# Side-chain swaps in a nanobody against a DUF1488 family protein

The target was a DUF1488 family protein from Paraburkholderia.

Target sequence: MEAIIEETISEEAPRVLPDKSGVAFCITSGKTSADCVVSIRALEDWFWLPRGADTARVLTTFSDGYGRIRAVAERRVRASSGQHVYLKTDDFRSRG

Starting nanobody: QVQLVESGGGLVQAGGSLRLSCAASGRTSSIYLVGWFRQAPGKERDIVAAIWIAKGSTYYADSVKGRFTISRDNAKNTVYLQMNSLKPEDTAVYYCNAKSPDSDSDDDPGSWGQGTQVTVSS

The target site comprised helical residues, including Asp45, Trp46, Phe47, Asp64 and Arg68, and loop residues such as Trp48 and Ser94. All structures and binding effects described here were computed, and none was measured in a laboratory.

Numbering is sequential along each chain, and residues belong to the binder unless marked as the target's. Each round modified the parent sequence, meaning the best design up to that point.

## Round 1: Asn97Phe/Ala98Val/Lys99Tyr

In CDR3, Asn97 and Lys99 lay against target Trp48, which Ala98 grazed. Lys99 also contacted target Trp46 and hydrogen-bonded to the target Asp45 backbone. The swaps were a large predicted regression from the parent sequence. No reliable pose emerged, possibly because two new rings crowded target Trp48.

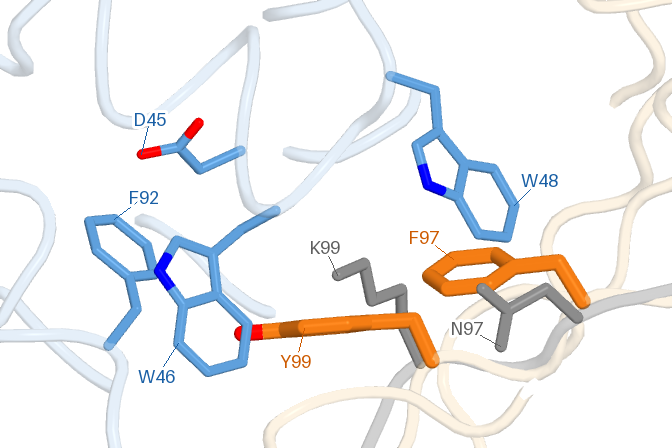
Lys99Tyr and Asn97Phe overlaid on the parent pose, with old side chains gray, new ones orange, and target Asp45, Trp46 and Trp48 blue. In every panel, a dashed line is a polar contact in that particular model; the text goes by what most predictions agree on, which may be fewer bonds.

## Round 2: Tyr32Ile/Lys99Pro/Ser100Val

CDR1 Tyr32 hydrogen-bonded to the target Trp46 backbone and touched target Phe47 and Arg68. Lys99 held the target Asp45 backbone, and Ser100 brushed target Trp46. These swaps greatly weakened predicted binding. The complex could not be modelled confidently, perhaps because neither isoleucine nor proline can donate a side-chain hydrogen bond.

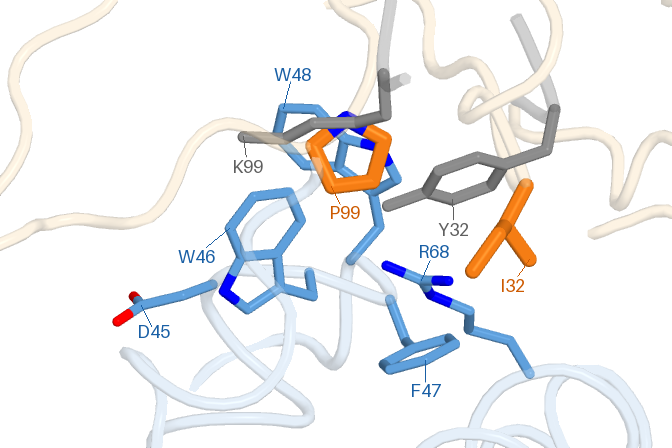
Lys99Pro and Tyr32Ile beside target Asp45, Trp46, Phe47 and Arg68.

## Round 3: Leu33Asp/Val34Ser/Ser57Asn

CDR1 Leu33 rested on target Phe47 and Trp48, while Val34 and CDR2 Ser57 skimmed target Trp48 and Asp64, respectively. The prediction read as a heavy loss for binding. The pose was uncertain, and burying a carboxylate against aromatic rings was a plausible cost.

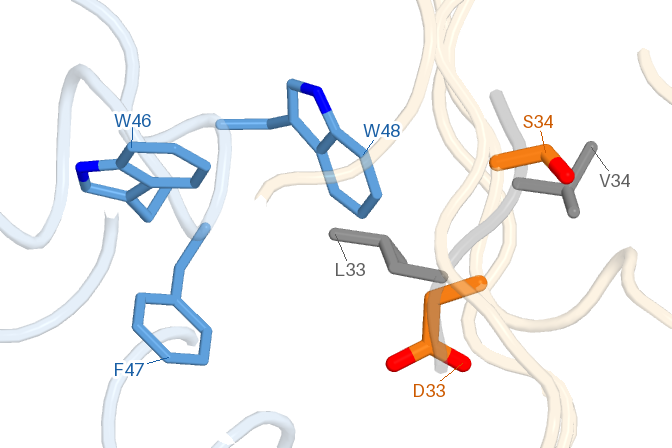
Leu33Asp and Val34Ser near target Phe47 and Trp48.

## Round 4: Ser103Gly/Ser105Leu

In CDR3, Ser103 leaned on target Trp46, and Ser105 had no lasting partner. After the swaps, the binder was predicted to hold the target far more tightly, and both were carried forward. Leu105 reached target Asp45, Trp46, Thr89 and Arg93, while Gly103 made little contact. The added nonpolar packing probably outweighed a lost hydrogen bond between Asp102 and target Ser94, although neither swap was tested alone.

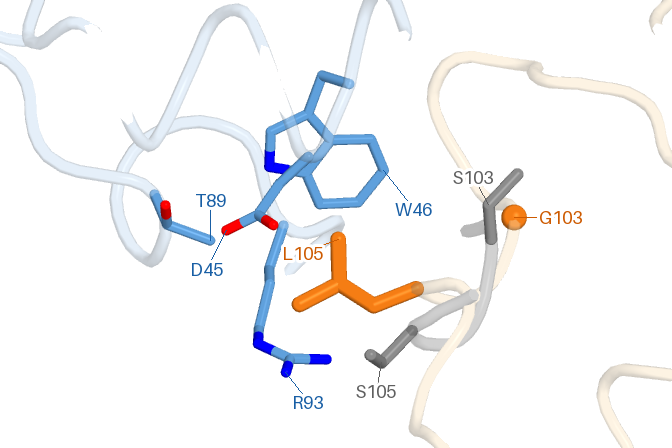
Ser105Leu and Ser103Gly with target Asp45, Trp46, Thr89 and Arg93.

## Round 5: Tyr32Met/Lys55Asp

Tyr32 engaged target Trp46 and Phe47. CDR2 Lys55 formed a salt bridge with target Asp64 and a hydrogen bond to the target Ser63 backbone. The pair was a steep computed step back and gave no dependable pose. Loss of the tyrosine hydroxyl and repulsion from target Asp64 were both possible causes.

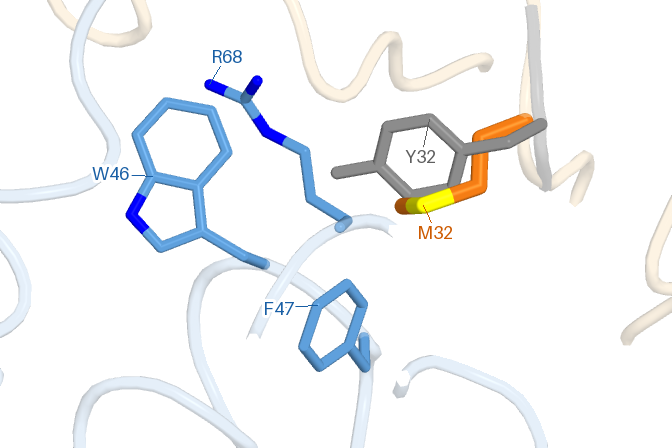
Tyr32Met overlaid on the parent pose, with target Trp46, Phe47 and Arg68.

## Round 6: Gly103Ser/Asp104Gly/Gly110Asp

Of these CDR3 residues, Gly103 grazed target Trp46, and the others had no persistent contact. The swaps strengthened predicted binding and entered the parent sequence. Asp102 regained its hydrogen bond to target Ser94, while Leu105 left target Thr89. The swapped residues gained no contacts, suggesting an indirect effect through loop shape.

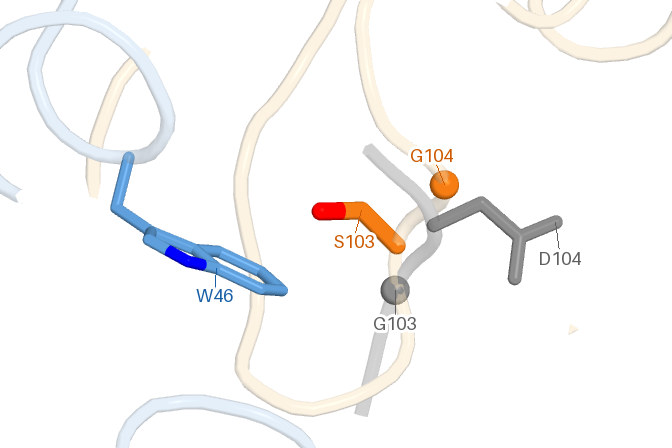
Gly103Ser and Asp104Gly near target Trp46.

## Round 7: Leu33Gln/Tyr59Phe/Pro101Phe

Leu33 covered target Phe47 and Trp48, and CDR2 Tyr59 met target Arg57. CDR3 Pro101 lay against target Arg68 and shared a backbone hydrogen bond with target Ser94. As modelled, this was a major loss for binding. No convincing pose remained, possibly reflecting a polar amide against aromatic rings or the loss of proline's rigidity.

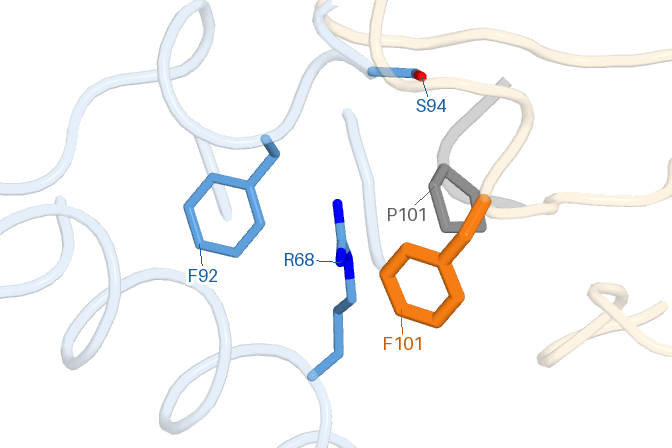
Pro101Phe overlaid on the parent pose, with target Arg68, Phe92 and Ser94.

## Round 8: Ser57Val/Ser100Ala/Ser103Ala

Ser57 hydrogen-bonded to target Asp64, and the other two serines skimmed target Trp46. With these swaps, the expected hold was much looser than that of the parent sequence. Val57 lacked the hydrogen bond, and Lys55 lost target Ser63 and Asp64, although Pro101 gained packing against target Ser94. Disruption of the polar CDR2 network was the likeliest explanation.

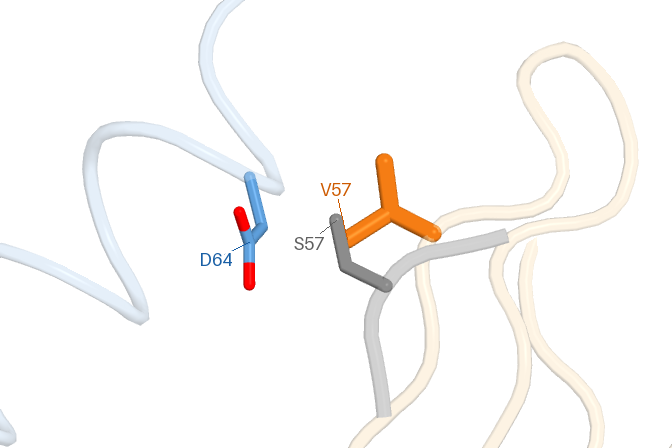
Ser57Val beside target Asp64.

## Round 9: Gly35Ile/Trp52Arg

CDR1 Gly35 lay at the edge of target Trp48. CDR2 Trp52 contacted target Phe47 and Gly65 and hydrogen-bonded to target Asp64. The result was a severe predicted regression. The binder could not be placed reliably, perhaps because isoleucine lacked room or flexible arginine replaced a flat ring poorly.

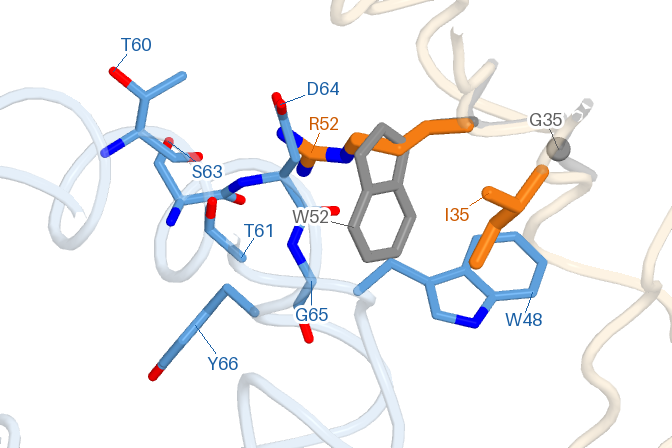
Trp52Arg and Gly35Ile overlaid on the parent pose, with target Trp48, Asp64 and Gly65.

## Round 10: Val34Met/Pro101Asp

Val34 scarcely met target Trp48, while Pro101 engaged target Arg68 and Ser94. The swaps sharply weakened computed binding. Asp101 formed a salt bridge with target Arg68, and Ala50 reached target Trp48, but both hydrogen bonds to target Ser94 disappeared. The new charge pair apparently could not compensate for a disturbed CDR3.

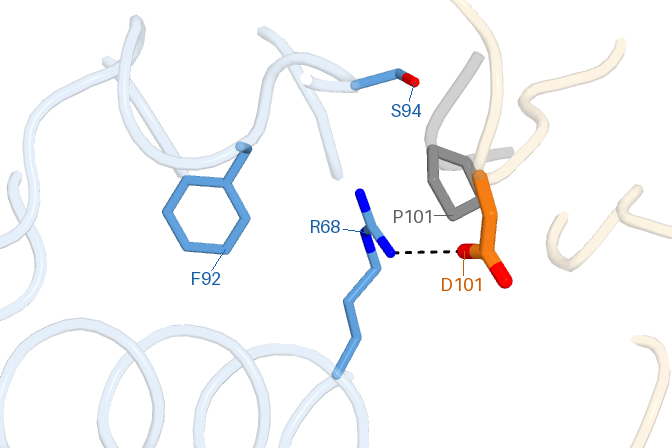
Pro101Asp with target Arg68, Phe92 and Ser94.

## Round 11: Val34Glu/Ser103Gly/Leu105Val

Leu105 rested on target Trp46, which Ser103 brushed, and Val34 grazed target Trp48. The prediction amounted to a large loss for binding. Val105 contacted target Asp45 instead, and Ala50 met target Trp48. Valine may have been too short, or Glu34 may have strained the fold, since this position usually faces inward.

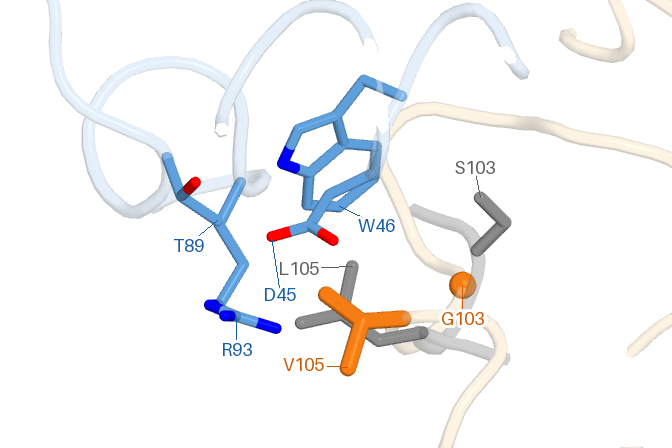
Leu105Val and Ser103Gly near target Asp45, Trp46 and Arg93.

## Round 12: Leu33Met/Lys55Leu

Leu33 touched target Phe47 and Trp48, and Lys55 bonded to target Ser63 and Asp64. After the swaps, the modelled binder held on far more loosely. The pose shifted, with Met33 keeping both aromatic partners and Leu55 hardly reaching target Asp64. This pointed to the missing lysine as the likelier cause.

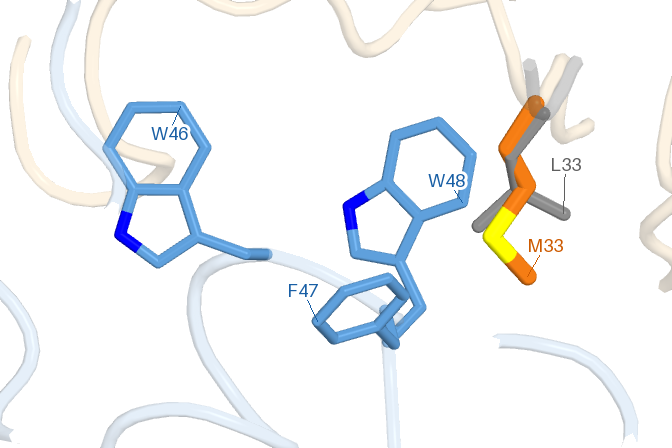
Leu33Met beside target Phe47 and Trp48.

## Round 13: Lys55Arg/Ser57Val

Lys55 and Ser57 both bonded to target Asp64. The pair fell far behind the parent sequence in predicted binding and yielded no trustworthy pose. Keeping the positive charge was apparently insufficient, whether because of arginine's shape or the missing serine hydroxyl.

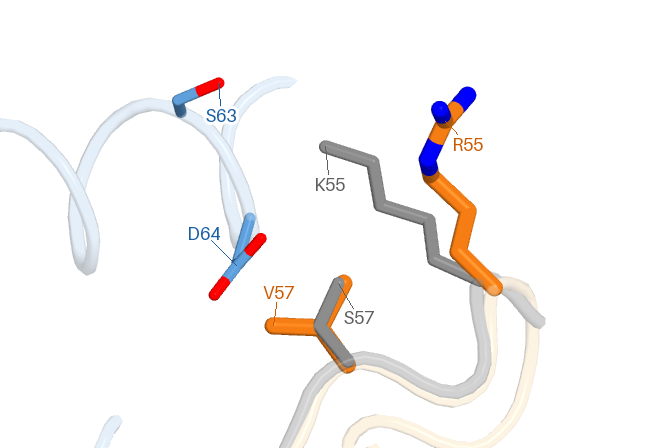
Lys55Arg and Ser57Val overlaid on the parent pose, with target Ser63 and Asp64.

## Round 14: Lys55Tyr/Asp102Asn

Lys55 held target Ser63 and Asp64, and Asp102 hydrogen-bonded to target Ser94. The swaps greatly reduced expected binding. Asn102 kept its bond, but Tyr55 found no stable partner, Ser57 lost its bond to target Asp64, and Tyr32 left target Arg68. The damage probably began at position 55.

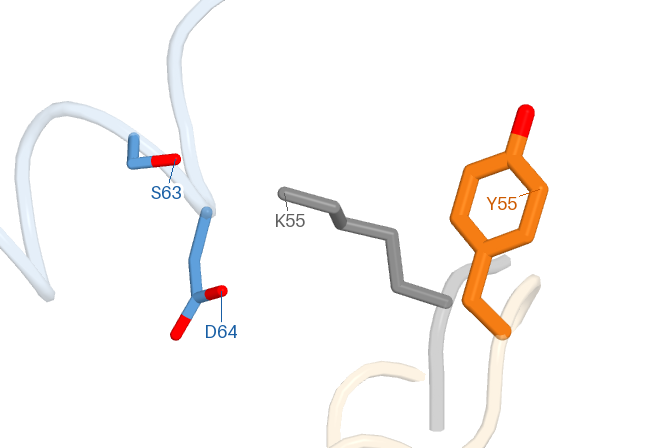
Lys55Tyr near target Ser63 and Asp64.

## Round 15: Gly35Glu/Leu105Tyr

Gly35 bordered target Trp48, and Leu105 lay on target Trp46. By computation, this was a substantial loss for binding. The pose was unresolved, and either larger side chain might have crowded the interface.

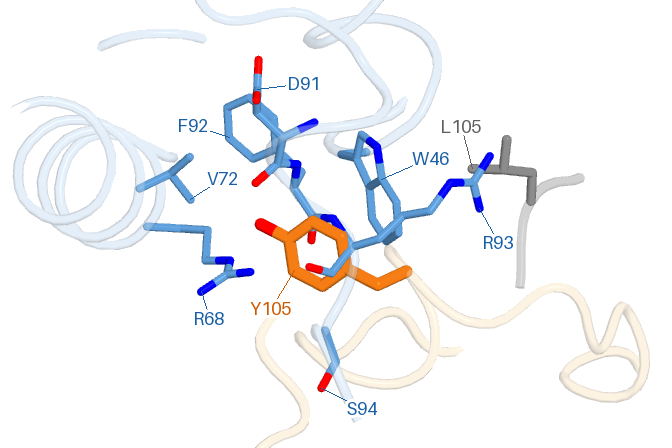
Leu105Tyr overlaid on the parent pose, with target Trp46, Phe92 and Arg93.

## Round 16: Trp52Phe/Ser103Arg

Trp52 contacted target Phe47, Asp64 and Gly65, while Ser103 skimmed target Trp46. After the swaps, the binder was predicted to hold on more tightly, and both were kept. Phe52 retained packing against target Asp64 and Gly65 without the indole's hydrogen bond, and Arg103 stayed peripheral. Lys55 gained a hydrogen bond to target Ser63, and Pro101 and Asp106 gained packing against target Ser94 and Trp48, respectively. The smaller ring may have let its neighbours settle, but the swaps were not separated.

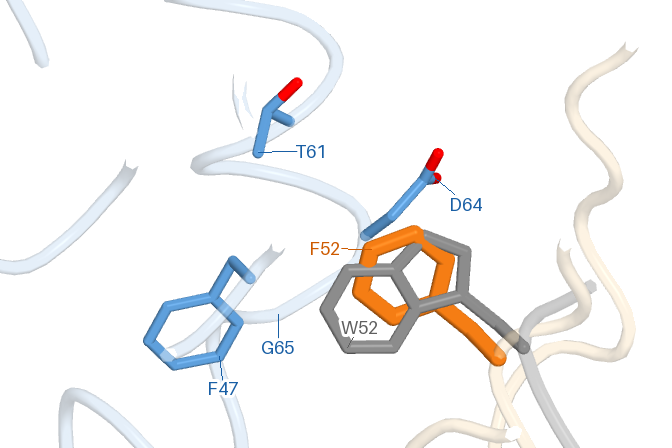
Trp52Phe with target Phe47, Asp64 and Gly65.

## Round 17: Ser100Thr/Pro101Gly/Asp102Arg

Ser100 brushed target Trp46, Pro101 touched target Arg68, and both Pro101 and Asp102 bonded to target Ser94. The swaps were a large predicted regression, with no credible pose. Glycine may have loosened the loop, or target Arg68 may have repelled the new arginine.

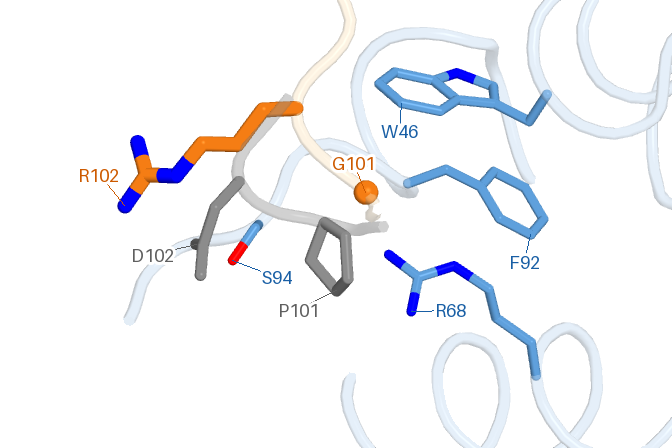
Pro101Gly and Asp102Arg near target Arg68 and Ser94.

## Trp52Phe/Ser103Arg/Asp104Gly/Ser105Leu/Gly110Asp

The best design came from round 16 and was predicted to bind far better than the starting nanobody, with a confidently modelled interface.

Final sequence: QVQLVESGGGLVQAGGSLRLSCAASGRTSSIYLVGWFRQAPGKERDIVAAIFIAKGSTYYADSVKGRFTISRDNAKNTVYLQMNSLKPEDTAVYYCNAKSPDRGLDDDPDSWGQGTQVTVSS

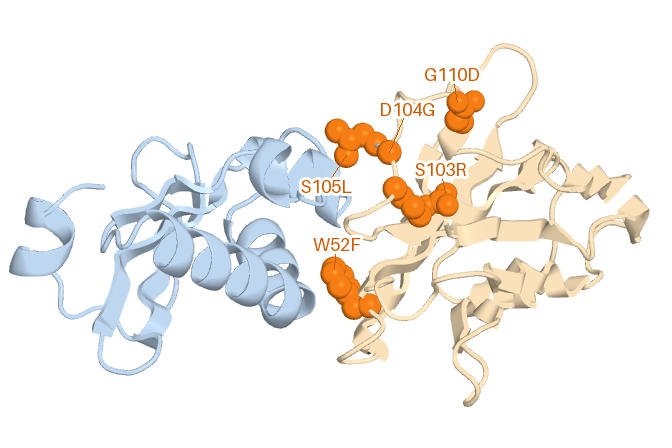
The final complex, with the target pale blue, the binder pale orange, and side chains differing from the start as orange spheres.

The predictions favored close packing around target Trp46, Phe47 and Trp48. This came from aromatic Tyr32, nonpolar Leu33, framework Phe37 and Ile47, and CDR3 Asn97 and Lys99, with Tyr32 and Lys99 also bonding to the target backbone. Designs with leucine at 105 fared better than those with serine, valine or tyrosine.

Around target Asp64, the predictions favored lysine at 55, a serine hydroxyl at 57 and an aromatic ring at 52. Near target Ser94, they favored proline at 101 and a hydrogen-bonding residue at 102. Position 103 accepted varied side chains.

Because swaps always came in groups, these preferences remain inferences. On that basis, the predictions argued against replacing Lys55 or Pro101, making positions 33 and 34 polar, and adding bulk at 35 or 97 beside target Trp48.